# A minibinder against ATP synthase subunit delta

The target was ATP synthase subunit delta from Myxococcota.

Target sequence: MIPGVIAKRYATALLELGSESGQLDTLVDEIGRAAETYEQSAELRTTFEDPLLTAQVKKTIMNDVSDRLGLGQTAKNTLGLLVDRRRIRALPAIAVRLRELADRKRGVVRAEVLTAMPLPEDYFERLQRELERVTGHRIALDRKLDTSLICGVVVRVGDTVYDGSLVARLKQMKESILPN

Starting binder sequence: MSSEERIDEAVDIARDFANAYEALDKNPSEETREEYERNKRLFIEKLKKLSVDELEELLEEFIEDALEYPEDEDDRELIKIVAEILRAKKANQ

Backbone model:
């Protein structure tokens, strides 16, 4: 199995098509939603792995799924091609790679935020702005809840880990905004 | 057929061979051995039709994948075969 090789080839092509059409953000979203649907449905995965179903039947099913998701023609054509080439298992990897390429093209850096408990939205909004100030890049936050954390927040941006000191700075800002 | 299309088809054949290699490793039998050898032959036949430039691109892609997914032993077998065909083609130039 070489889903990484397939994903790289498809994601590069999709990046070019999306960039040329001016609809890259839409395409990234559409491919991502299709991949999530595929991953969440064991029935769908079993269907596409069934050797007794013809490629045409599988494409009809994929077209129906695409219509229910409201996908544009480029995304629909891409999914049809994946079915024809028996590459649908690579769809999750394609979505991940395309998001990475699109973020790089836009100058967006993804930051992983691990919290011990749910935090309010204004906390994350301020965290994002502070990370943008410190890094000089636009930041997209990927939030994860990790109840095993003793310390409340860990932030990872690329290879850099922010722990404790960033939490203390945010705590200070929170106290200045919410005086008791 | 364009160079990109030839490489893309080779990727499909490589996938089928990698799957056969994995199946043989996990469940050795006469059937899995026969599928491995059949898919290996098809892969080698496809590679022999590629140019040196196309083989170099394919090799680079498999190496990059192996670096990204070092636990996937399939990439090492693919790299080995592509490198042998590439070496043989360069020797005949």
């Amino acid at each position: 199995m070489i889903p990484g090789v397939i994903a790289k080839r498809y994601a590069t092509a999709l990046l070019e098509l999306g960039s040329e059409s001016g609809q890259l953000d839409t395409l990234v979203d559409e491919i991502g939603r299709a991949a999530e649907t595929y991953e969440q449905s064991a029935e769908l995965r079993t269907t596409f792995e069934d050797p007794l179903l013809t490629a045409q039947v599988k494409k009809t099913i994929m077209n129906d799924v695409s219509d229910r998701l409201g996908l544009g023609q480029t995304a629909k054509n891409t999914l049809g091609l994946l079915v024809d080439r028996r590459r649908i298992r690579a769809l999750p990897a394609i979505a991940v790679r395309l998001r990475e390429l699109a973020d790089r093209k836009r100058g967006v850096v993804r930051a992983e935020v691990l919290t011990a408990m749910p935090l309010p939205e204004d906390y994350f909004e301020r965290l994002q702005r502070e990370l943008e100030r410190v890094t000089g890049h636009r930041i997209a936050l990927d939030r994860k809840l990790d109840t095993s954390l003793i310390c409340g927040v860990v932030v990872r941006v690329g290879d850099t880990v922010y722990d404790g000191s960033l939490v203390a700075r945010l705590k200070q800002m929170k106290e200045s905004i919410l005086p008791n | 057929m364009s160079s990109e299309e030839r490489i893309d088809e080779a990727v499909d054949i490589a996938r089928d061979f990698a799957n056969a290699y994995e199946a043989l490793d996990k469940n050795p039998s006469e059937e899995t051995r026969e599928e491995y050898e059949r898919n290996k032959r098809l892969f080698i036949e496809k590679l022999k039709k590629l140019s040196v430039d196309e083989l170099e691109e394919l090799l680079e892609e498999f190496i990059e994948d192996a670096l990204e997914y070092p636990e996937d032993e399939d990439d090492r077998e693919l790299i080995k075969i592509v490198a042998e065909i590439l070496r043989a083609k360069k020797a005949n130039q």

All structures and outcomes here were computational predictions, not assay measurements.

## Helices 1 and 3 against the target's N-terminus

The first mutant combined asparagine 19 to lysine in binder helix 1 with glutamate 57 to aspartate in helix 3. Relative to the starting sequence, it was predicted to disfavor complex formation. Asn19 had hydrogen bonded to the backbone of target Met1, while Glu57 had only grazed target Arg9. The mutant could not be placed reliably, and neither mutation could be blamed individually. The starting design remained the parent sequence.

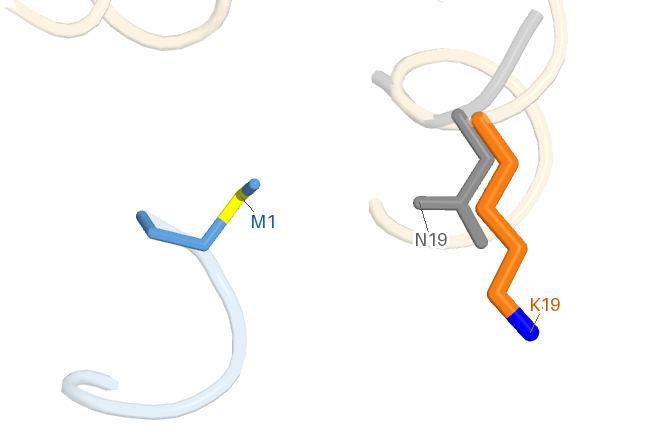
Asparagine 19 to lysine near target Met1, with the old side chain in gray, the new one in orange and the target in blue. Dashes in these pictures mark polar contacts in a single prediction; the text goes by what most predictions agree on, which may be fewer bonds.

Next, valine 11 to leucine and alanine 14 to glutamate, both in helix 1, together lowered predicted binding sharply. Val11 had rested against target Val5, and Ala14 had lightly touched target Ile2. No dependable pose emerged. Extra bulk or charge beside these nonpolar target residues may have been responsible, and neither mutation was kept.

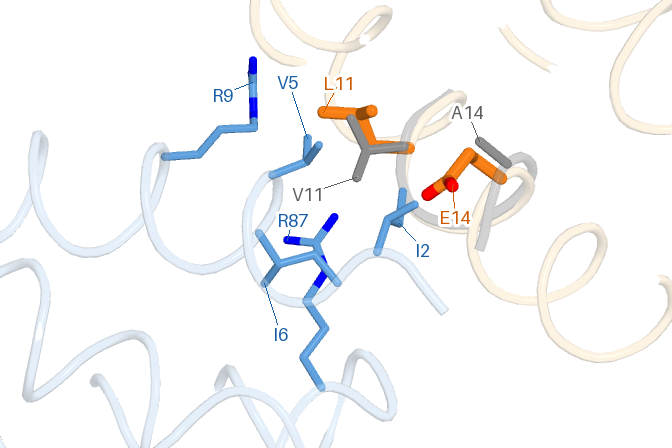
Valine 11 to leucine and alanine 14 to glutamate, laid onto the parent's pose, with target Ile2, Val5, Ile6, Arg9 and Arg87.

When the binder carried aspartate 65 to phenylalanine in helix 3, its predicted affinity fell steeply. Asp65 had sat against target Val5, whereas the mutant had no clear binding position. An aromatic ring might seem a natural partner for valine, but this site apparently suited the short, charged side chain, which was retained.

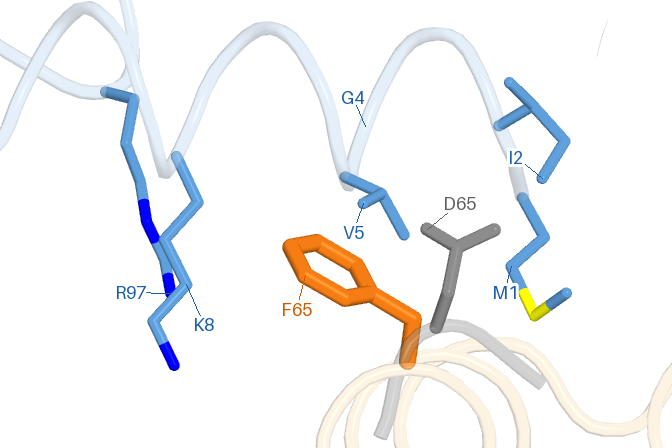
Aspartate 65 to phenylalanine, with target Met1, Ile2, Gly4, Val5, Lys8 and Arg97.

## Polar contacts with the target's arginines and backbone

Once glutamate 68 to methionine in helix 3 and aspartate 74 to alanine in helix 4 were made, the modelled interaction was strengthened. Glu68 had formed a salt bridge with target Arg97, which Met68 only brushed. Asp74 had hydrogen bonded to the backbone of target Met1, while Ala74 made no lasting contact.

Elsewhere, binder Glu61 came to lie against target Val5, and binder Asp65 gained packing with target Ile2 and a hydrogen bond to the backbone of target Gly4. Giving up the outlying polar contacts may have let helix 3 settle better, although the share of each mutation was unknown. This mutant became the parent sequence.

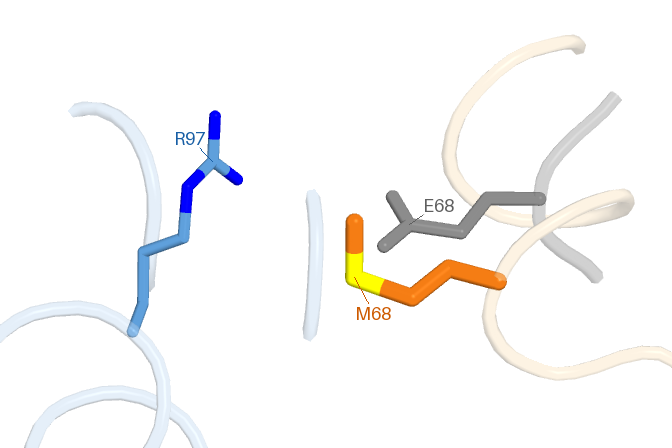
Glutamate 68 to methionine beside target Arg97.

Introducing arginine 15 to alanine into helix 1 increased the binder's predicted affinity. Arg15 had packed against target Ile2 and Arg86 and hydrogen bonded to the target backbone at Arg85 and Arg86, but it had also held a positive charge close to target Arg86 and Arg87. Ala15 nestled against target Ile2 and Ile6 in a shifted pose.

Binder Val11 gained packing with target Arg9, and new hydrogen bonds involving backbone atoms joined binder Asp12 to target Arg87 and binder Asn19 to target Arg86. Salt bridges were lost from binder Asp8 to target Arg85 and Arg87, and from binder Asp12 to target Arg85. Relief of charge repulsion and a closer nonpolar fit probably outweighed these losses. The mutation was added to the parent sequence.

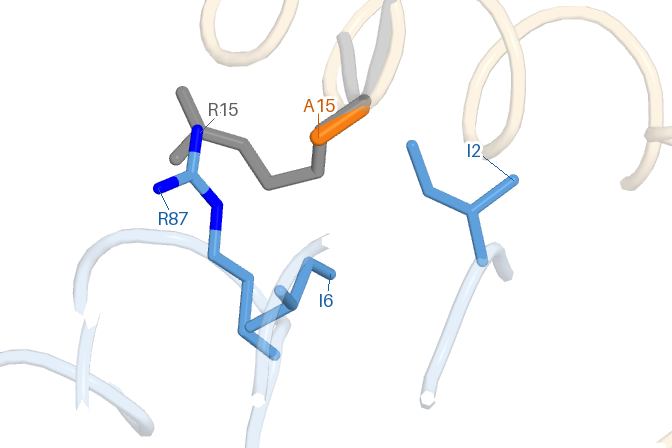
Arginine 15 to alanine, with the old binder laid onto the new pose beside target Ile2, Ile6 and Arg87.

Predicted binding under asparagine 19 to glutamate was severely impaired. In the parent sequence, Asn19 hydrogen bonded to the backbone of target Arg86. Glu19 instead lay against that arginine and formed a salt bridge with it. An amide can donate a hydrogen bond to a backbone carbonyl and a carboxylate cannot, so the backbone contact may have been worth more than the charge pair. Asn19 stayed.

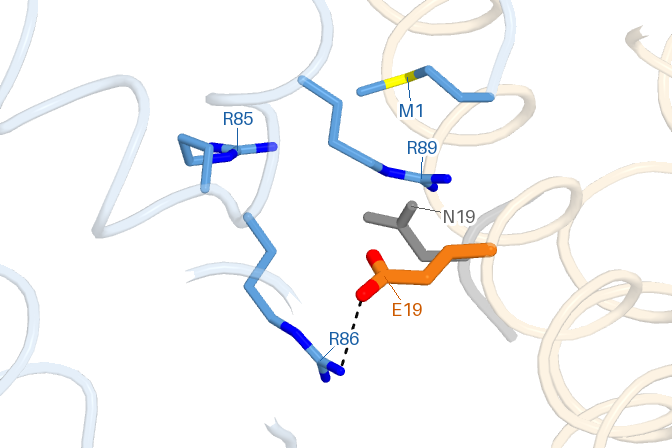
Asparagine 19 to glutamate, with target Met1, Arg85, Arg86 and Arg89.

## Helices 3 and 4 around target Ile2 and Val5

Relative to the parent sequence, aspartate 65 to glutamine was predicted to strongly disfavor complex formation. By this stage Asp65 packed against target Ile2 and Val5 and hydrogen bonded to the target backbone at Gly4 and Val5. The mutant gave no trustworthy pose and was dropped. Backbone NH groups are exposed at the start of a helix, and a short carboxylate plausibly capped them better than a longer, neutral amide could.

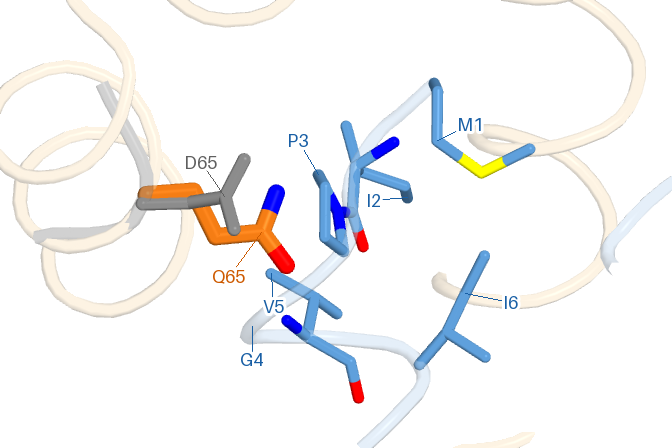
Aspartate 65 to glutamine, laid onto the parent's pose, with target Met1 through Ile6.

In helix 4, leucine 78 to tyrosine greatly lowered computed binding. Leu78 had only just reached target Ile2, and Tyr78 packed against it. Binder Asn19 and Asp72 also gained hydrogen bonds to the target backbone, at Arg85 and Met1 respectively. These added contacts did not explain the decline, and the parent sequence kept its leucine.

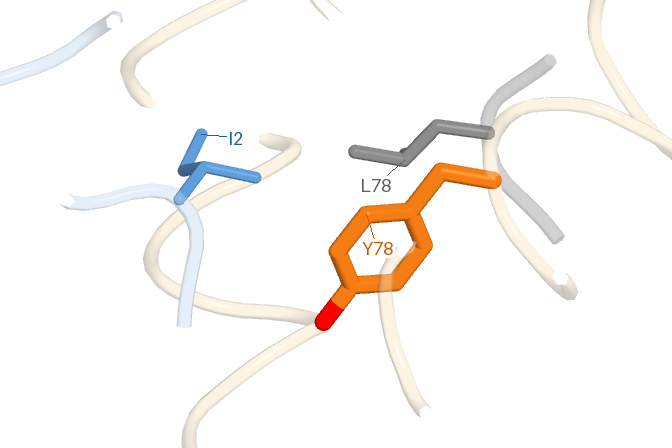
Leucine 78 to tyrosine beside target Ile2.

With aspartate 65 to isoleucine in the binder, expected affinity fell a long way. The complex adopted a different pose, in which Ile65 lay against target Lys8 and Arg9 instead of Ile2 and Val5. A hydrocarbon side chain could not reproduce the aspartate's hydrogen bonds to target Gly4 and Val5, which had probably helped to position the binder. The mutation was discarded.

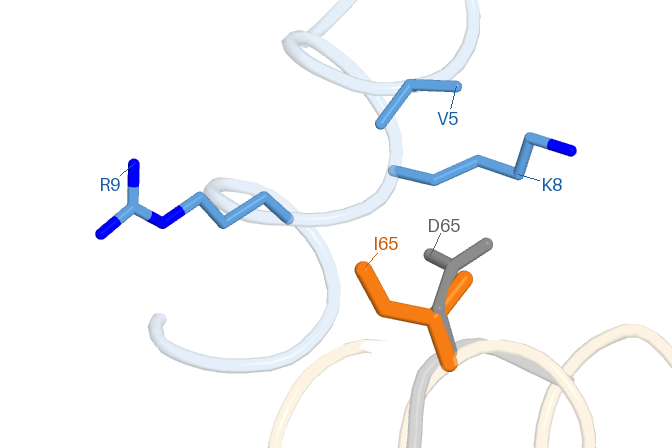
Aspartate 65 to isoleucine, with the old binder laid onto the new pose beside target Val5, Lys8 and Arg9.

## The edge around target Met1

Once glutamate 22 to aspartate in helix 1 and aspartate 72 to glycine in a binder loop were made, the predicted interaction was roughly preserved. Asp22 kept the glutamate's hydrogen bond to the backbone of target Met1 and its salt bridge with target Arg89, but both mutated positions lost their packing against Met1, and Gly72 had no stable contact.

Binder Ala18 now packed against target Met1 and binder Tyr69 against target Ala93. Binder Asn19 hydrogen bonded to target Arg89, and binder Lys26 no longer sat near that like charge. Gains and losses may have cancelled, and the parent sequence was unchanged.

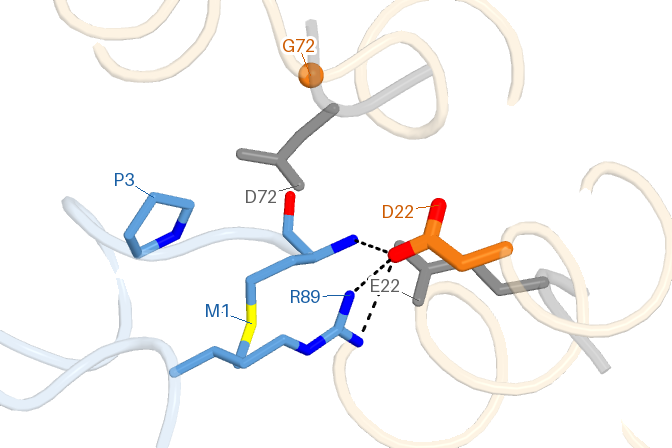
Glutamate 22 to aspartate and aspartate 72 to glycine, with target Met1, Pro3 and Arg89.

Introducing alanine 18 to serine into helix 1 left predicted affinity essentially unchanged. Ala18 had made glancing contact with target Met1, and Ser18 made similarly light contact with target Met1 and Ile2. The small hydroxyl group seemed to fit without adding anything useful, and it was not carried forward.

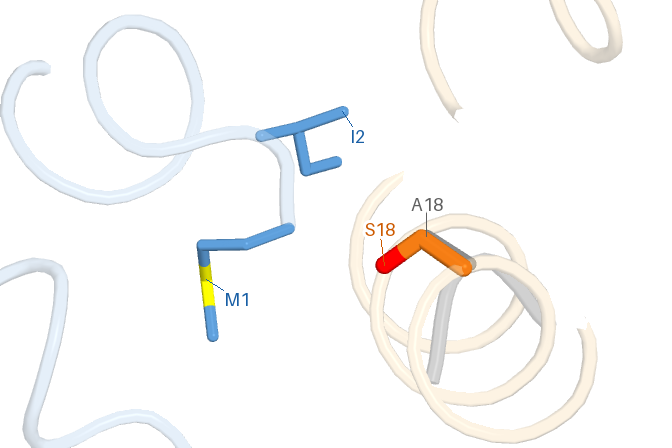
Alanine 18 to serine beside target Met1 and Ile2.

## The target's first helix and the neighboring basic patch

Modelled binding under glutamate 61 to lysine, in helix 3, was heavily impaired. Glu61 had formed salt bridges with target Lys8 and Arg9, whereas Lys61 merely skimmed target Val5. Target Arg9 switched its salt bridge from binder Asp8 to Asp12, and binder Ala18 gained packing with target Met1. Reversing the charge opposite these basic residues was the likely cost, and Glu61 was retained.

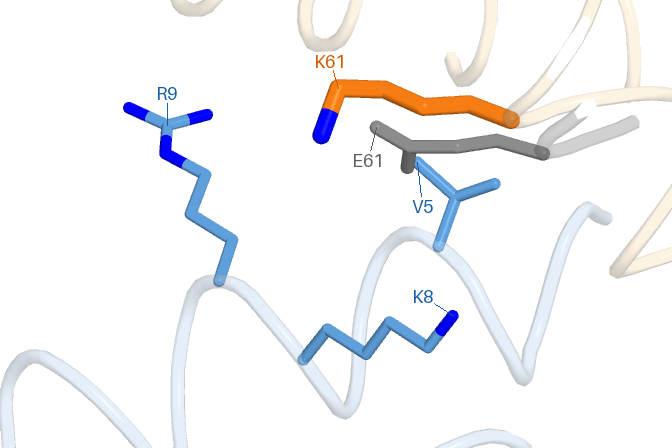
Glutamate 61 to lysine, with target Val5, Lys8 and Arg9.

Compared with the parent sequence, asparagine 19 to aspartate together with aspartate 72 to glycine was predicted to disfavor complex formation. Binder position 19 exchanged its hydrogen bond to the backbone of target Arg86 for a salt bridge with target Arg89, and position 72 lost its packing against target Met1. Binder Asp12 gained a salt bridge with target Arg85. The new charge pairs apparently did not make up for the losses, and neither mutation was adopted.

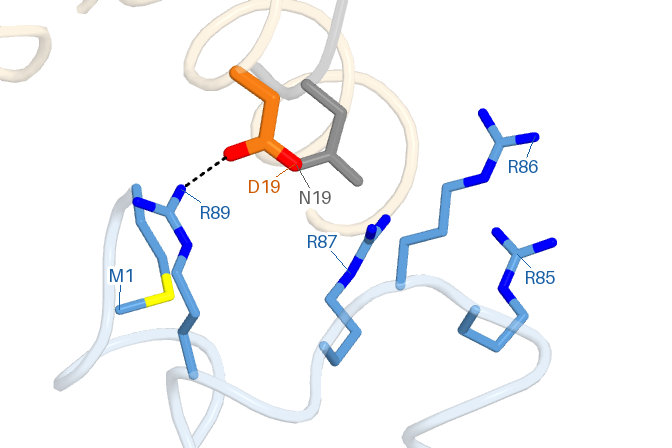
Asparagine 19 to aspartate, with target Met1, Arg85, Arg86, Arg87 and Arg89.

In the next mutant, isoleucine 7 to glutamate in helix 1 and aspartate 65 to leucine lowered predicted binding drastically. Ile7 had been in marginal contact with target Arg9, while Asp65 had engaged target Ile2, Gly4 and Val5. The mutant's placement was uncertain, and it was set aside. The earlier replacements of Asp65 suggested that its loss could have been enough, although Glu7 may have contributed.

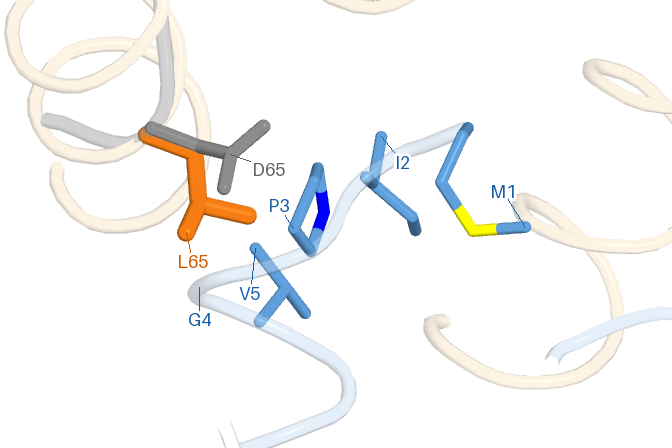
Aspartate 65 to leucine, laid onto the parent's pose, with target Met1 through Val5.

When helix 1 carried aspartate 8 to glutamate and valine 11 to leucine, computed affinity fell sharply. Glu8 kept the salt bridge with target Arg9 and added packing against it, while Leu11 lay against target Val5 and Arg9 as valine had. Binder Ala18 and Leu78 gained packing with target Met1 and Ile2 respectively. The contacts offered no clear explanation. Both mutants containing Leu11 fared poorly, hinting at limited room, but it was never tested alone. The parent sequence stood.

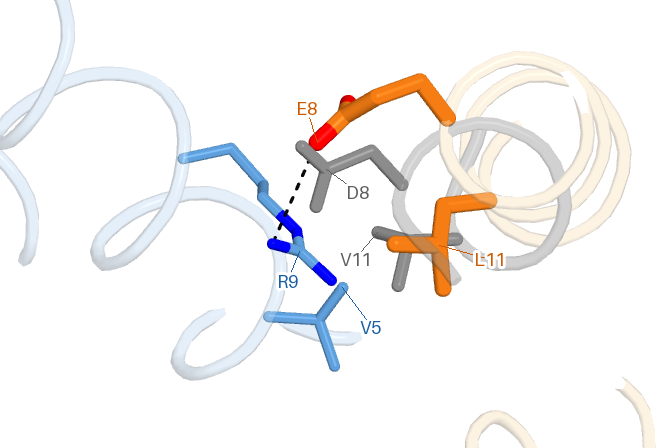
Aspartate 8 to glutamate and valine 11 to leucine, with target Val5 and Arg9.

## Helix 1 between target Met1 and Arg86

Once asparagine 19 to aspartate was made on its own, the predicted interaction was badly undermined. The hydrogen bond to the backbone of target Arg86 disappeared, leaving Asp19 in only faint contact with target Met1, Arg86 and Arg89. Because the two side chains are nearly the same size, this pointed to a need for the neutral amide, which was kept. Why the loss had been milder alongside Gly72 remained uncertain.

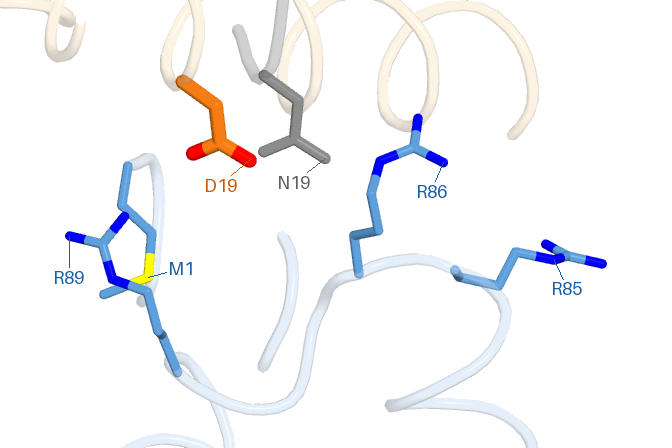
Asparagine 19 to aspartate, with target Met1, Arg85, Arg86 and Arg89.

Introducing alanine 18 to glutamate greatly decreased the binder's expected affinity. Where alanine had grazed target Met1, Glu18 packed against it and hydrogen bonded to the target backbone at Met1 and Ile2. Binder Asn19 and Asp72 gained hydrogen bonds to the target backbone, binder Phe62 met target Ile2, and binder Lys26 was no longer close to target Arg89. None of this accounted for the result, though fitting a larger, charged group here may have been costly. The mutation was not kept.

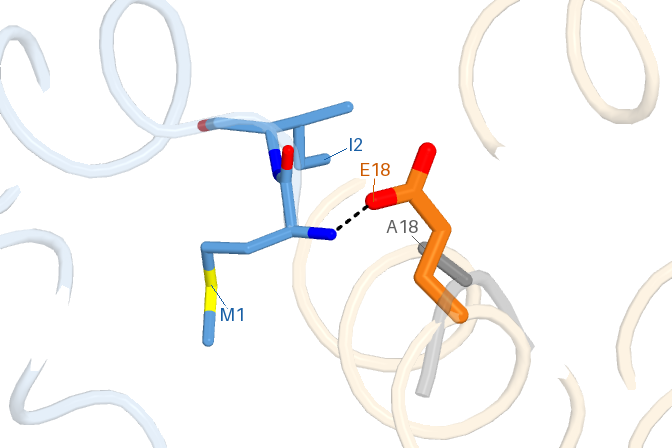
Alanine 18 to glutamate beside target Met1 and Ile2.

Predicted binding under alanine 18 to arginine was severely impaired. The parent's Ala18 had lightly touched target Met1, but the mutant had no reliable pose from which to read contacts. Since serine had been tolerated and long side chains of either charge had not, the position seemed to need a small, uncharged residue. Alanine stayed.

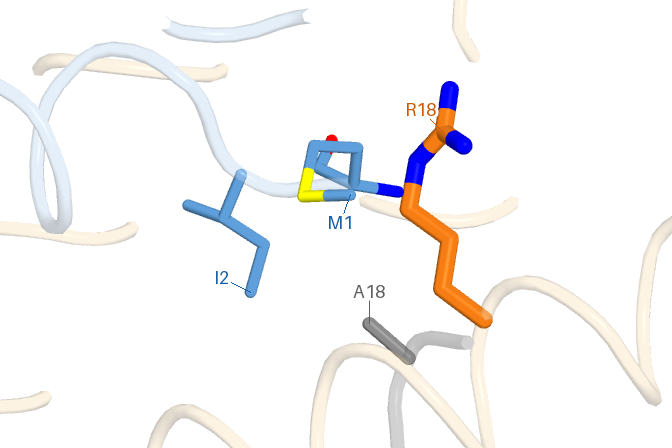
Alanine 18 to arginine beside target Met1 and Ile2.

## The whole interface

The best design carried arginine 15 to alanine, glutamate 68 to methionine and aspartate 74 to alanine. It was predicted to bind far better than the starting sequence, and its interface was modelled with confidence.

Final binder sequence: MSSEERIDEAVDIAADFANAYEALDKNPSEETREEYERNKRLFIEKLKKLSVDELEELLEEFIEDALMYPEDEADRELIKIVAEILRAKKANQ

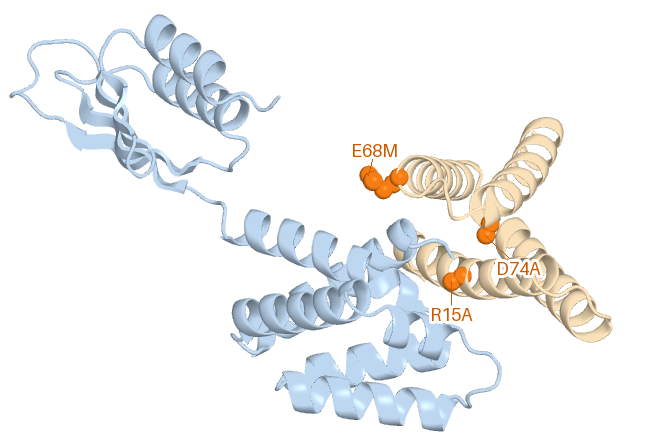
The final complex, with the target in pale blue, the binder in pale orange and the side chains that differ from the start as orange spheres.

The predictions favored a compact nonpolar center against target Ile2, Val5 and Ile6, supplied by binder Val11, Ala15 and Phe62. Beside it, they favored side chains that hydrogen bonded to the target backbone: aspartate at binder position 65 for target Gly4 and Val5, and asparagine at 19 for target Arg86. Every mutant that replaced either one did worse.

Acidic binder residues met the surrounding positive charges. Asp8 paired with target Arg9, Glu61 with target Lys8 and Arg9, Asp12 with target Arg87, Asp16 with target Arg85, and Glu22 with target Arg89. The acids at binder positions 68 and 74, however, were better replaced, at least as a pair, and positions 22 and 72 tolerated being shortened together.

In the binder, the predictions argued against arginine at 15, lysine at 61, an acid at 19, long charged residues at 18, tyrosine at 78, and lengthening positions 8 and 11 together. On this target, additional contacts often came with poorer predicted binding, and preserving the close fit and the backbone hydrogen bonds of Asn19 and Asp65 appeared to matter more.